Reshaping an antibody against a heavy-metal-associated domain

The surface covered by this antibody is mostly helical, with a short loop along one edge, and it mixes charged and polar side chains with a few aliphatic ones. It belongs to a heavy-metal-associated domain-containing protein from Flavobacteriaceae. All structures and binding outcomes here are computed, and none is measured at the bench.

Target: MKNISLNIPDMQSAHCQMRVKNAIQDIDGISIDKVEPGTVSFTVANEQSQVLAIHAIEQAGYTVNPSDNQDTANDAPACCTTK

Starting antibody Fv: VH: QVQLVQSGAEVKKPGSSVKVSCKASGGTLYKDIISWVRQAPGQGLEWMGWIISKYDATNYAQKFQGRVIITADESSNTAYMELNSLKSEDTAVYYCAKLQYEEDPDTGTHTPTALAIWGQGTMVTVSS VL: DIVLTQTPLSLPVSLGDQASISCRSSQSLLGSNGKNSLHWYLQKPGQSPKLLIYKVSNLESGVPDRFSGSGSGTDFTLKISRVEAEDLGVYFCSQLTASVISTFGAGTKLELK

Here is the predicted structure of the unmutated complex.
């Protein structure tokens, strides 16, 4: 078991947090520990589940990992631009 | 529109290996999940595994673990499935398929749904 | 492992008949998002499977509205209101987990009497 924390700058609103949670919560071997603005923390059973979670988040339209680029807010899904 | 074109039919002896290719056109497979599914003559469909080329990440069905190797080459936009230690019961048509994503009309985000784009299939016959 | 059981395995029909195919899952297919990951494919002889319906009831582009899907949890149904010759073939239900693991039903052959 491995504890993972992902930085997702575009995930700020409650709606964006819920969409990211929904993208990964049913993946086998994942247990979500915390979702908060800009960060999701979860425990994974293996590396494949970790990679699949990152993939699912990116396919939902969010950028994973730290970015110094504050302008990525222009690329955020519509649900995240109002909060 | 993405199309998947697979390599041609193969005849193999027991104990040998086969490597089937799946080339994408009309789009890249780099960020997508490509699955491999087989169908023995007159039988149903059996999932073998998937790959995400961007992360070099694979997941294999337990039945094939240790015998199947799924790879991809970004430069040629091609995925591969290699099945080792072939047996007569491995005689089947082998398909590659791409996971479909649907756009949520409220948010514009994409979520996975079903295997919607399939290659034409590759017949692999294992006989002595 | 999730097992999908289709009934009937063979469905003889006359053109113009209604047809109904059942798919039962060994486990609920209802995800945390409230959606069921149950799909239907049609495979004609010598062809790859073609996606017909995804997530229970959504018709893939180009699929006639005489096709419909329903169900939730463990019990799902595909219906054809008026069978046409182009509808003949083998129908598979399929599920896809959030880990992108697919399983398939054994198939239902829709064929002329």
């Amino acid at each position: 078991m491995k504890n993972i924390s992902l930085n997702i700058p575009d995930m700020q609103s409650a709606h964006c947090q819920m969409r990211v949670k929904n993208a990964i919560q049913d993946i086998d071997g994942i247990s979500i520990d915390k979702v908060e603005p800009g960060t999701v923390s979860f425990t994974v059973a293996n590396e494949q589940s970790q990679v699949l979670a990152i993939h699912a988040i990116e396919q939902a339209g969010y950028t994973v990992n730290p970015s110094d680029n504050q302008d990525t807010a222009n690329d955020a899904p519509a649900c995240c631009t109002t909060k | 529109q993405v199309q998947l074109v697979q390599s041609g039919a193969e005849v193999k002896k027991p104990g040998s290996s086969v490597k089937v290719s799946c080339k994408a056109s009309g789009g890249t497979l780099y960020k997508d999940i490509i699955s491999w599914v087989r169908q023995a003559p007159g039988q149903g469909l059996e999932w073998m595994g998937w790959i995400i080329s961007k992360y070099d990440a694979t997941n294999y069905a337990q039945k094939f673990q240790g015998r199947v190797i799924i790879t991809a080459d970004e430069s040629s936009n091609t995925a591969y499935m290699e099945l080792n230690s072939l047996k007569s019961e491995d005689t089947a048509v082998y398909y590659c398929a791409k996971l479909q994503y649907e756009e949520d009309p409220d948010t514009g985000t994409h979520t996975p749904t079903a295997l919607a784009i399939w290659g034409q299939g590759t017949m692999v016959t294992v006989s002595s | 492992d999730i097992v999908l059981t289709q009934t009937p395995l063979s469905l003889p029909v006359s053109l113009g008949d209604q047809a109904s195919i059942s798919c039962r899952s060994s486990q609920s297919l209802l995800g945390s998002n409230g959606k069921n990951s149950l799909h239907w494919y049609l495979q004609k002889p010598g062809q790859s499977p073609k996606l017909l319906i995804y997530k229970v009831s959504n018709l893939e582009s180009g699929v006639p509205d005489r096709f419909s899907g329903s169900g939730s949890g463990t019990d799902f149904t595909l219906k054809i209101s008026r069978v046409e010759a182009e509808d003949l073939g083998v129908y598979f239900c399929s599920q896809l987990t959030a880990s992108v693991i697919s399983t398939f039903g054994a198939g239902t052959k829709l064929e002329l009497k």

Antibody residues carry the prefix H: for the heavy chain or L: for the light chain and are numbered sequentially along each chain. Residues without a prefix belong to the target.

At the start, the heavy chain lies across the helix running from Q48 to A60. H:I33, H:I52, H:Y55 and H:Y101 surround H55, H:W50 covers L52, and H:K54 forms a salt bridge with E58. The light chain meets the loop from Q25 to D28. Each step makes one or more replacements in the current lead, the best design so far, and is judged against it.

Where H:T109M/L:S32Y is made, predicted affinity slips. In CDR-H3, the threonine only grazes R19, whereas methionine reaches R19, A60 and Y62. In CDR-L1, however, the serine rests against Q25 and hydrogen-bonds to D26, and tyrosine hardly reaches either. The lost polar contacts may outweigh the new packing, although this step cannot separate the two replacements.

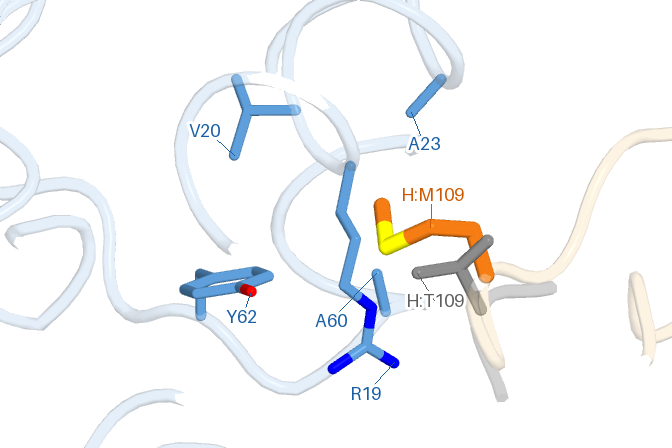
H:T109M near R19, A60 and Y62, with the old side chain in gray, the new one in orange and target residues in blue. Each close-up shows one of several predicted models, with close polar atoms joined by dashes; a bond that most other predictions lack is treated as absent in the text.

H:T58L likely makes the antibody a looser binder than the current lead. This CDR-H2 position goes from brushing Q48 to hydrogen-bonding with it through the backbone. The contacts do not explain the decline.

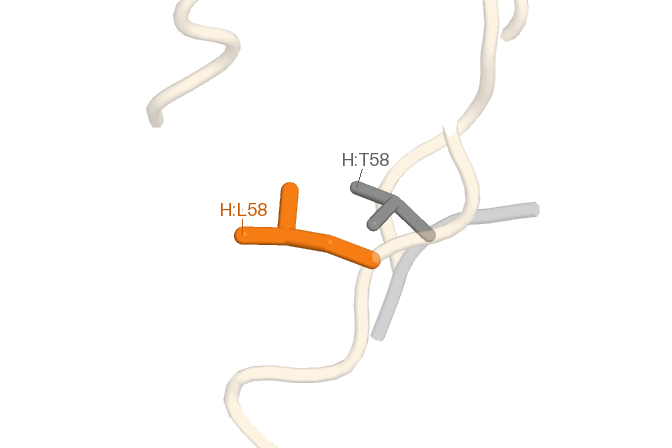
H:T58L, with no target residue close enough to be drawn.

Variant L:S99T is predicted to be affinity-lowering. The CDR-L3 serine hydrogen-bonds to the backbone of D28, while threonine loses that bond and only skims L52. Its neighbors L:A98 and L:V100 gain packing against D28 and L52, respectively. Threonine still has a hydroxyl, so its extra methyl group may prevent the geometry the bond needs.

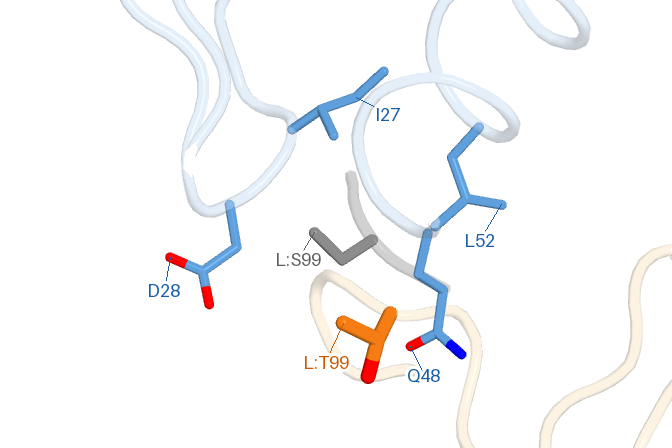
L:S99T beside I27, D28, Q48 and L52.

Modelled binding after H:D32S is on par with that of the current lead. The CDR-H1 aspartate has only a glancing contact with Q59, and serine makes no lasting contact at all. The position seems peripheral, and the aspartate stays.

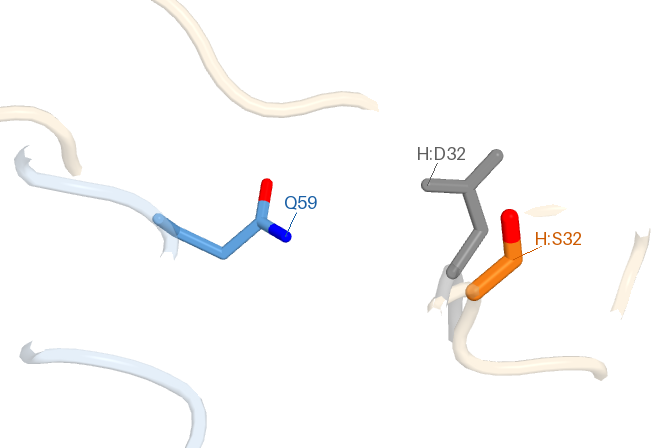
H:D32S near Q59.

Next comes H:T109K/L:S32V, and the prediction is reduced binding. Lysine lies along N22 and forms a salt bridge with D26, while H:H110 gains a hydrogen bond to the backbone of Q59. Valine touches D26 but lacks the serine's hydrogen bonding and its contact with Q25. The new charge pair apparently cannot offset the rest of the change.

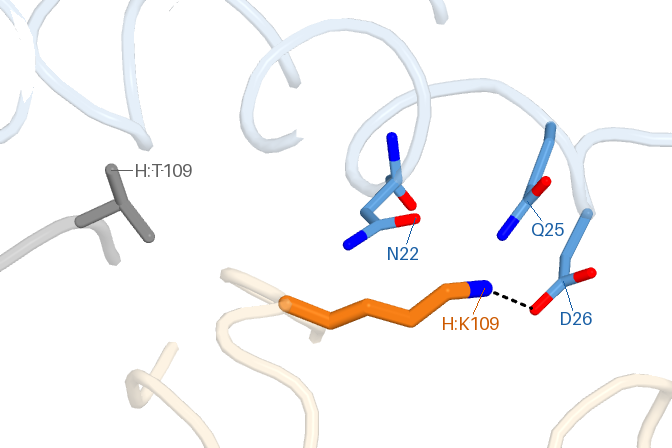
H:T109K with N22, Q25 and D26.

With L:S99H, computed affinity falls. Histidine presses against D28 and L52, and L:A98 gains contact with D28, but the hydrogen bond to the D28 backbone disappears. As with threonine, added packing seems a poor exchange for a small, well-placed hydroxyl.

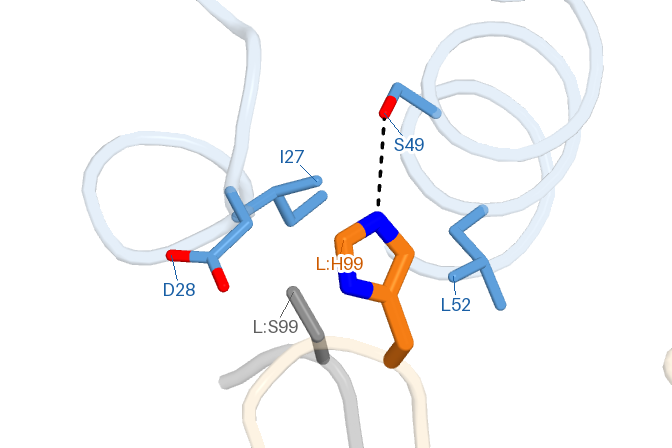
L:S99H among I27, D28, S49 and L52.

L:S32Y on its own is expected to give a looser binder. The ring lies against Q25 and D26 without the serine's hydrogen bonding to D26, probably because its hydroxyl sits much farther from the backbone. This replacement could therefore account for the decline in the first step, leaving the effect of H:T109M unknown.

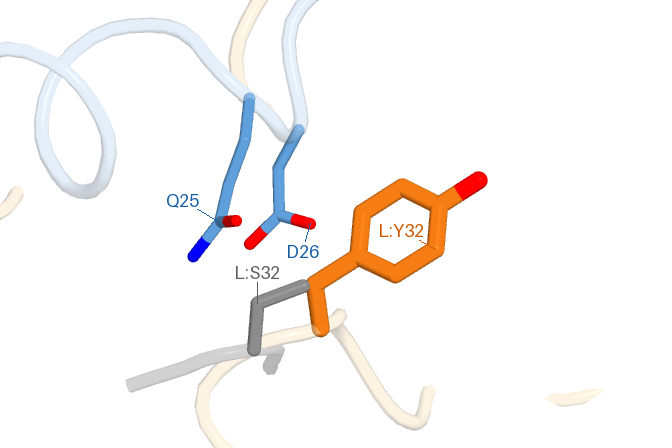
L:S32Y next to Q25 and D26.

Variant H:Y101E/H:T109K is computed to lower affinity. In CDR-H3, glutamate retains the tyrosine's hydrogen bond to H55 and contact with Q59, and also rests against H55. Lysine again meets N22 and pairs with D26, and H:H110 again bonds to the Q59 backbone. L:A98 shifts from I27 to D28, and L:V100 gains L52. These contacts offer no clear cause, and either replacement could be responsible.

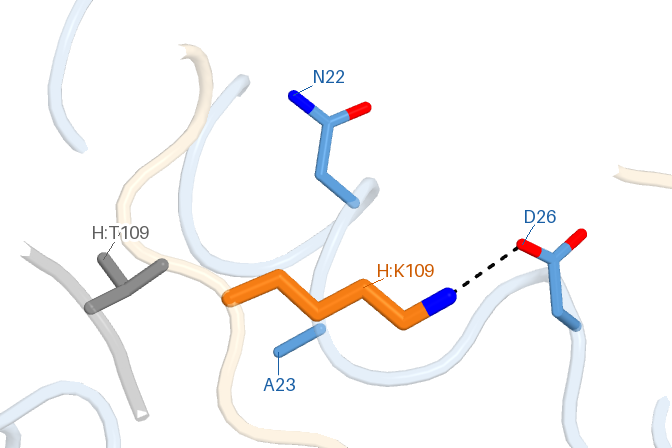
H:T109K with N22, A23 and D26.

Predicted binding after H:T109S is better than that of the current lead. Where threonine brushes R19, serine sits against N22 and hydrogen-bonds to it. H:H110 gains its bond to the Q59 backbone, as it does in the lysine variants, and L:S99 gains packing against D28. Removing the methyl group may let CDR-H3 settle more comfortably against the helix. This variant becomes the current lead.

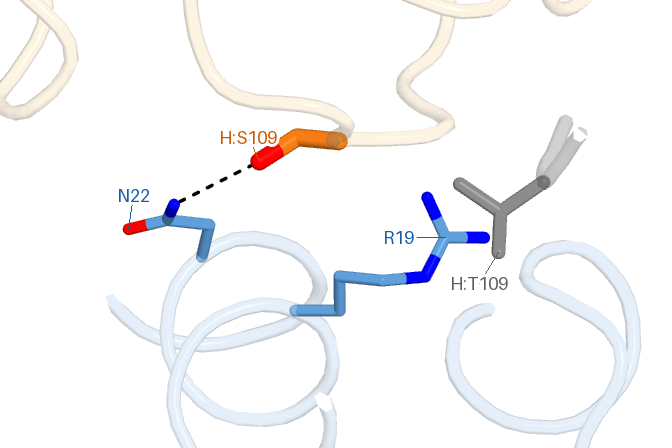
H:T109S beside R19 and N22.

The prediction for H:T58S/H:H110Y is no appreciable change in binding. H:58 remains at the fringe of Q48. In CDR-H3, tyrosine keeps the histidine's contacts with Q59 and A60 and adds R19, but gives up the bond to the Q59 backbone. H:K31 loses a backbone hydrogen bond to Q59, and H:Y55 loses contact with H55. Gains and losses may cancel, and neither replacement is kept.

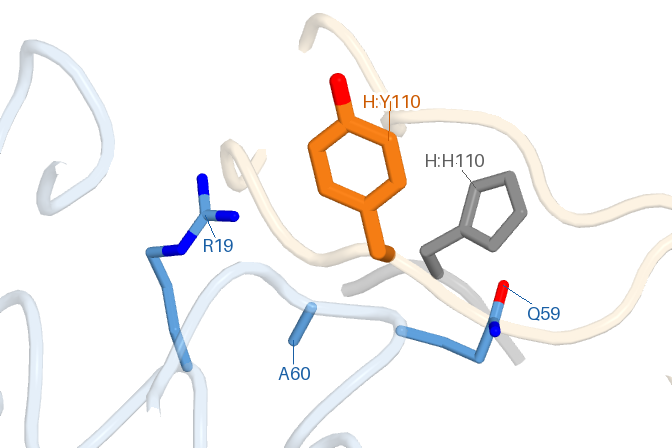
H:H110Y with R19, Q59 and A60.

Where H:I52M is made, modelled affinity drops. The CDR-H2 isoleucine rests on H55, and methionine extends that contact to V51 and L52. Elsewhere, the salt bridge between H:E103 and R19 is lost. The longer side chain may shift the antibody enough to disturb this pairing in another loop.

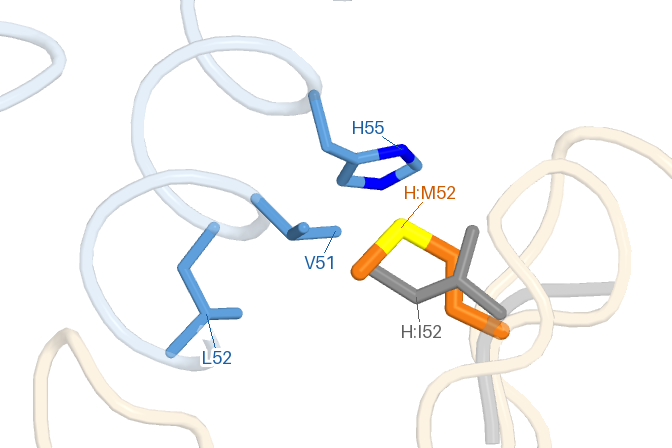
H:I52M against V51, L52 and H55.

H:G108L/L:V100M likely makes the antibody a tighter binder. The CDR-H3 glycine offers only a backbone hydrogen bond to R19, whereas leucine lies against H15 and M18 and bonds to N22 through its backbone. In CDR-L3, methionine settles onto L52, which valine scarcely reaches. H:W50 and H:N59 gain contact with Q48, and the H:T107 backbone bonds to N22. In exchange, H:S109 loses its bond to N22, L:S99 its bond to the D28 backbone, and L:A98 its contact with D26. Both new side chains cover nonpolar surface, a plausible source of the gain, though neither can be credited alone. Both are carried forward.

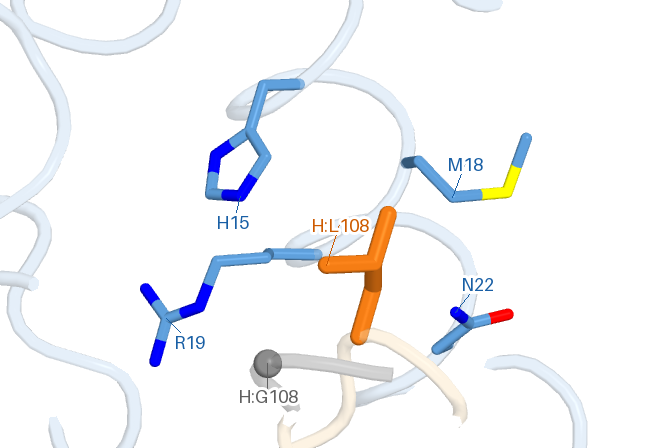
H:G108L with H15, M18, R19 and N22.

The reversion H:S109T is predicted to be affinity-lowering. Serine now only grazes N22, while threonine touches it and forms a hydrogen bond. However, H:L108 loses both its contact with M18 and its backbone bond to N22. Serine thus comes out ahead in both backgrounds, which suggests that its value lies more in leaving room for the loop than in any bond of its own.

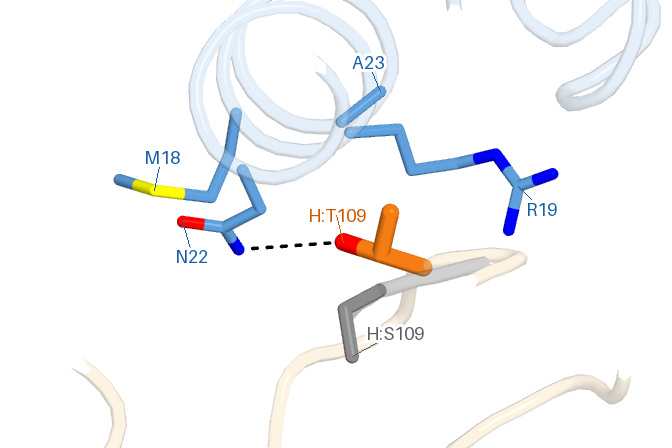
H:S109T near M18, R19, N22 and A23.

Computed binding after H:A57S/H:T107K matches that of the current lead. In CDR-H2, serine sits closer against V51 than alanine does. At H:107, backbone hydrogen bonding moves from N22 to H15 and R19. H:S109 regains its bond to N22, but H:L108 loses M18. Contacts seem to be rearranged without net benefit, and the lead is unchanged.

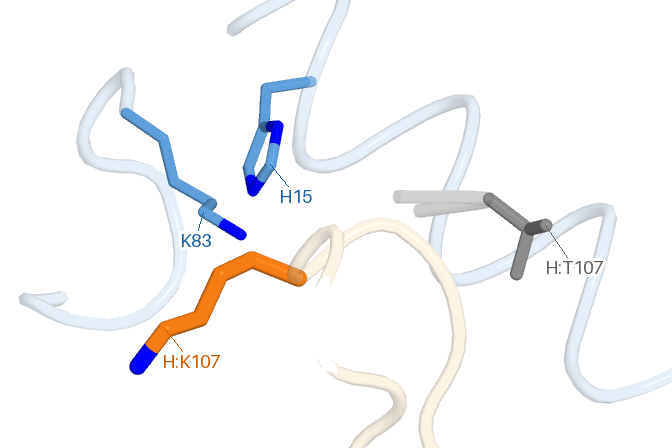
H:T107K with H15 and K83.

For H:N59G, the prediction is weaker binding. The CDR-H2 asparagine lies against Q48 and hydrogen-bonds to it, a natural pairing of two amides that glycine cannot reproduce. CDR-L3 also shifts: L:A98 leaves D28 for D26, losing its backbone bond, and L:S99 moves against D28 and switches its hydrogen bond to that residue's backbone. The missing amide is the simplest explanation, though this shift may contribute.

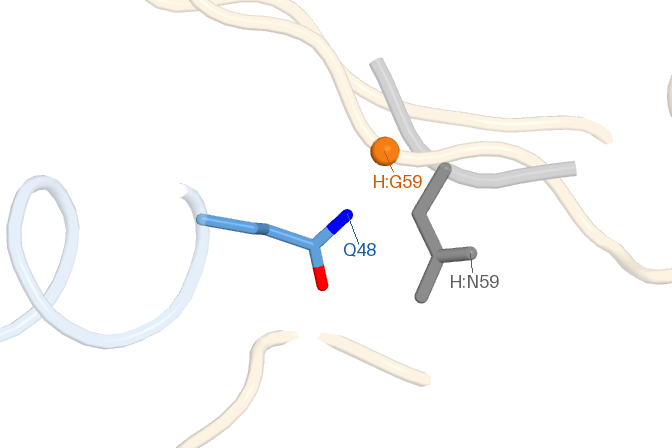
H:N59G near Q48.

Where H:E103Y is made, predicted affinity falls sharply. The CDR-H3 glutamate forms a salt bridge with R19, which the uncharged tyrosine hardly contacts. H:L108 also loses H15, M18 and its backbone bond to N22. The charge pair therefore appears to hold the tip of the loop in place, so that removing it costs more than the pair itself.

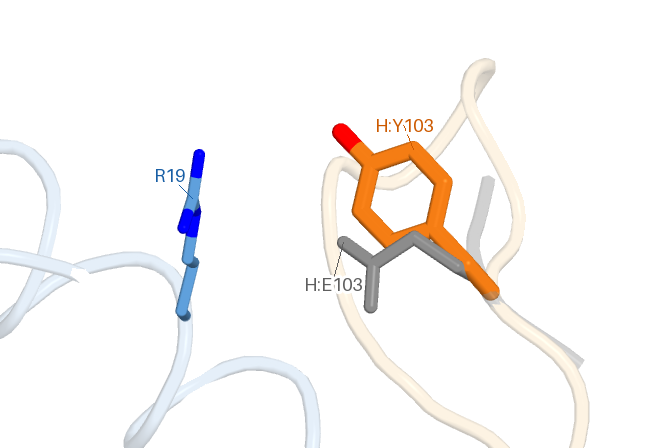
H:E103Y beside R19.

L:A98G is expected to give a tighter binder than the current lead. Glycine gives up the alanine's packing against I27 and D28 but keeps the backbone-to-backbone hydrogen bond with D28. Next door, L:S99 gains a bond to D28 through its own backbone and fits against that residue. Losing the methyl group probably lets CDR-L3 approach the target loop more closely. The replacement joins the current lead.

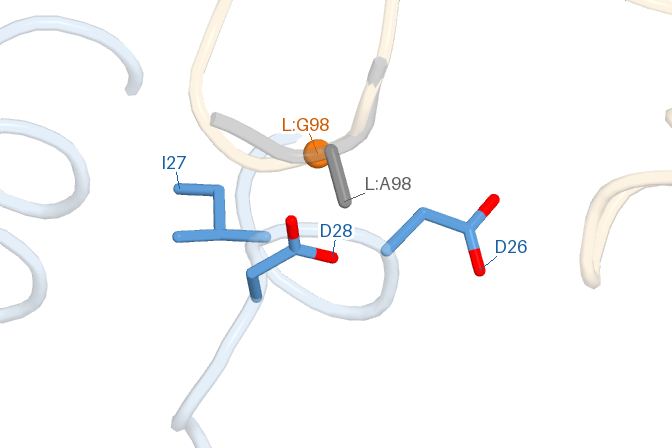
L:A98G facing D26, I27 and D28.

Variant H:T107Y/L:G98V is predicted to be strongly affinity-lowering. Tyrosine has no stable contact with the target, and the H:107 backbone bond to N22 is gone. Valine touches D26 and D28 but loses the glycine's backbone bond to D28. The L:S99 backbone bond to D28, the H:N59 bond to Q48 and the L:S32 contact with Q25 vanish too. A branched side chain may push CDR-L3 away from the target, although the two replacements are not tested separately.

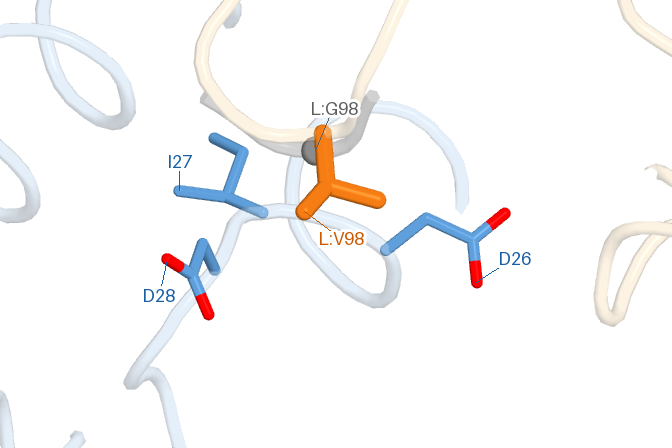
L:G98V facing D26, I27 and D28.

The best design overall carries H:G108L/H:T109S/L:A98G/L:V100M. It is predicted to bind far better than the starting antibody, and its interface is modelled with confidence.

Final antibody Fv: VH: QVQLVQSGAEVKKPGSSVKVSCKASGGTLYKDIISWVRQAPGQGLEWMGWIISKYDATNYAQKFQGRVIITADESSNTAYMELNSLKSEDTAVYYCAKLQYEEDPDTLSHTPTALAIWGQGTMVTVSS VL: DIVLTQTPLSLPVSLGDQASISCRSSQSLLGSNGKNSLHWYLQKPGQSPKLLIYKVSNLESGVPDRFSGSGSGTDFTLKISRVEAEDLGVYFCSQLTGSMISTFGAGTKLELK

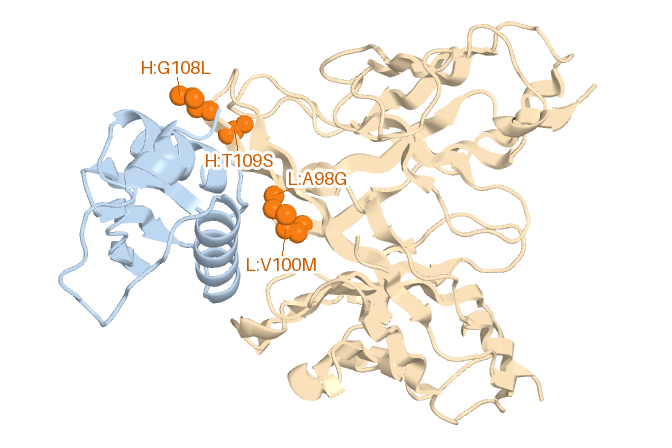
The final complex, with the target in pale blue, the antibody in pale orange and side chains that differ from the start as orange spheres.

The predictions favor a binder that grips both helices and the loop of this target. On the first helix, R19 calls for an acidic partner such as H:E103. A leucine at H:108 suits H15 and M18, with a small serine at H:109 leaving room for backbone hydrogen bonds to N22. On the other helix, the favored design retains the aliphatic and aromatic residues around H55, the H:K54 salt bridge with E58, and H:H110 against Q59 and A60. It offers Q48 an amide at H:N59 and covers L52 with H:W50 and L:M100.

At the target loop, the predictions favor small residues and close hydrogen bonding: serine at L:32 for D26, and glycine at L:98 followed by serine at L:99 for D28. They disfavor bulk at these light-chain positions, methionine at H:52, leucine at H:58, and loss of the partners of R19 or Q48. An added contact is a poor guide by itself, especially when it displaces a hydrogen bond or salt bridge already in place.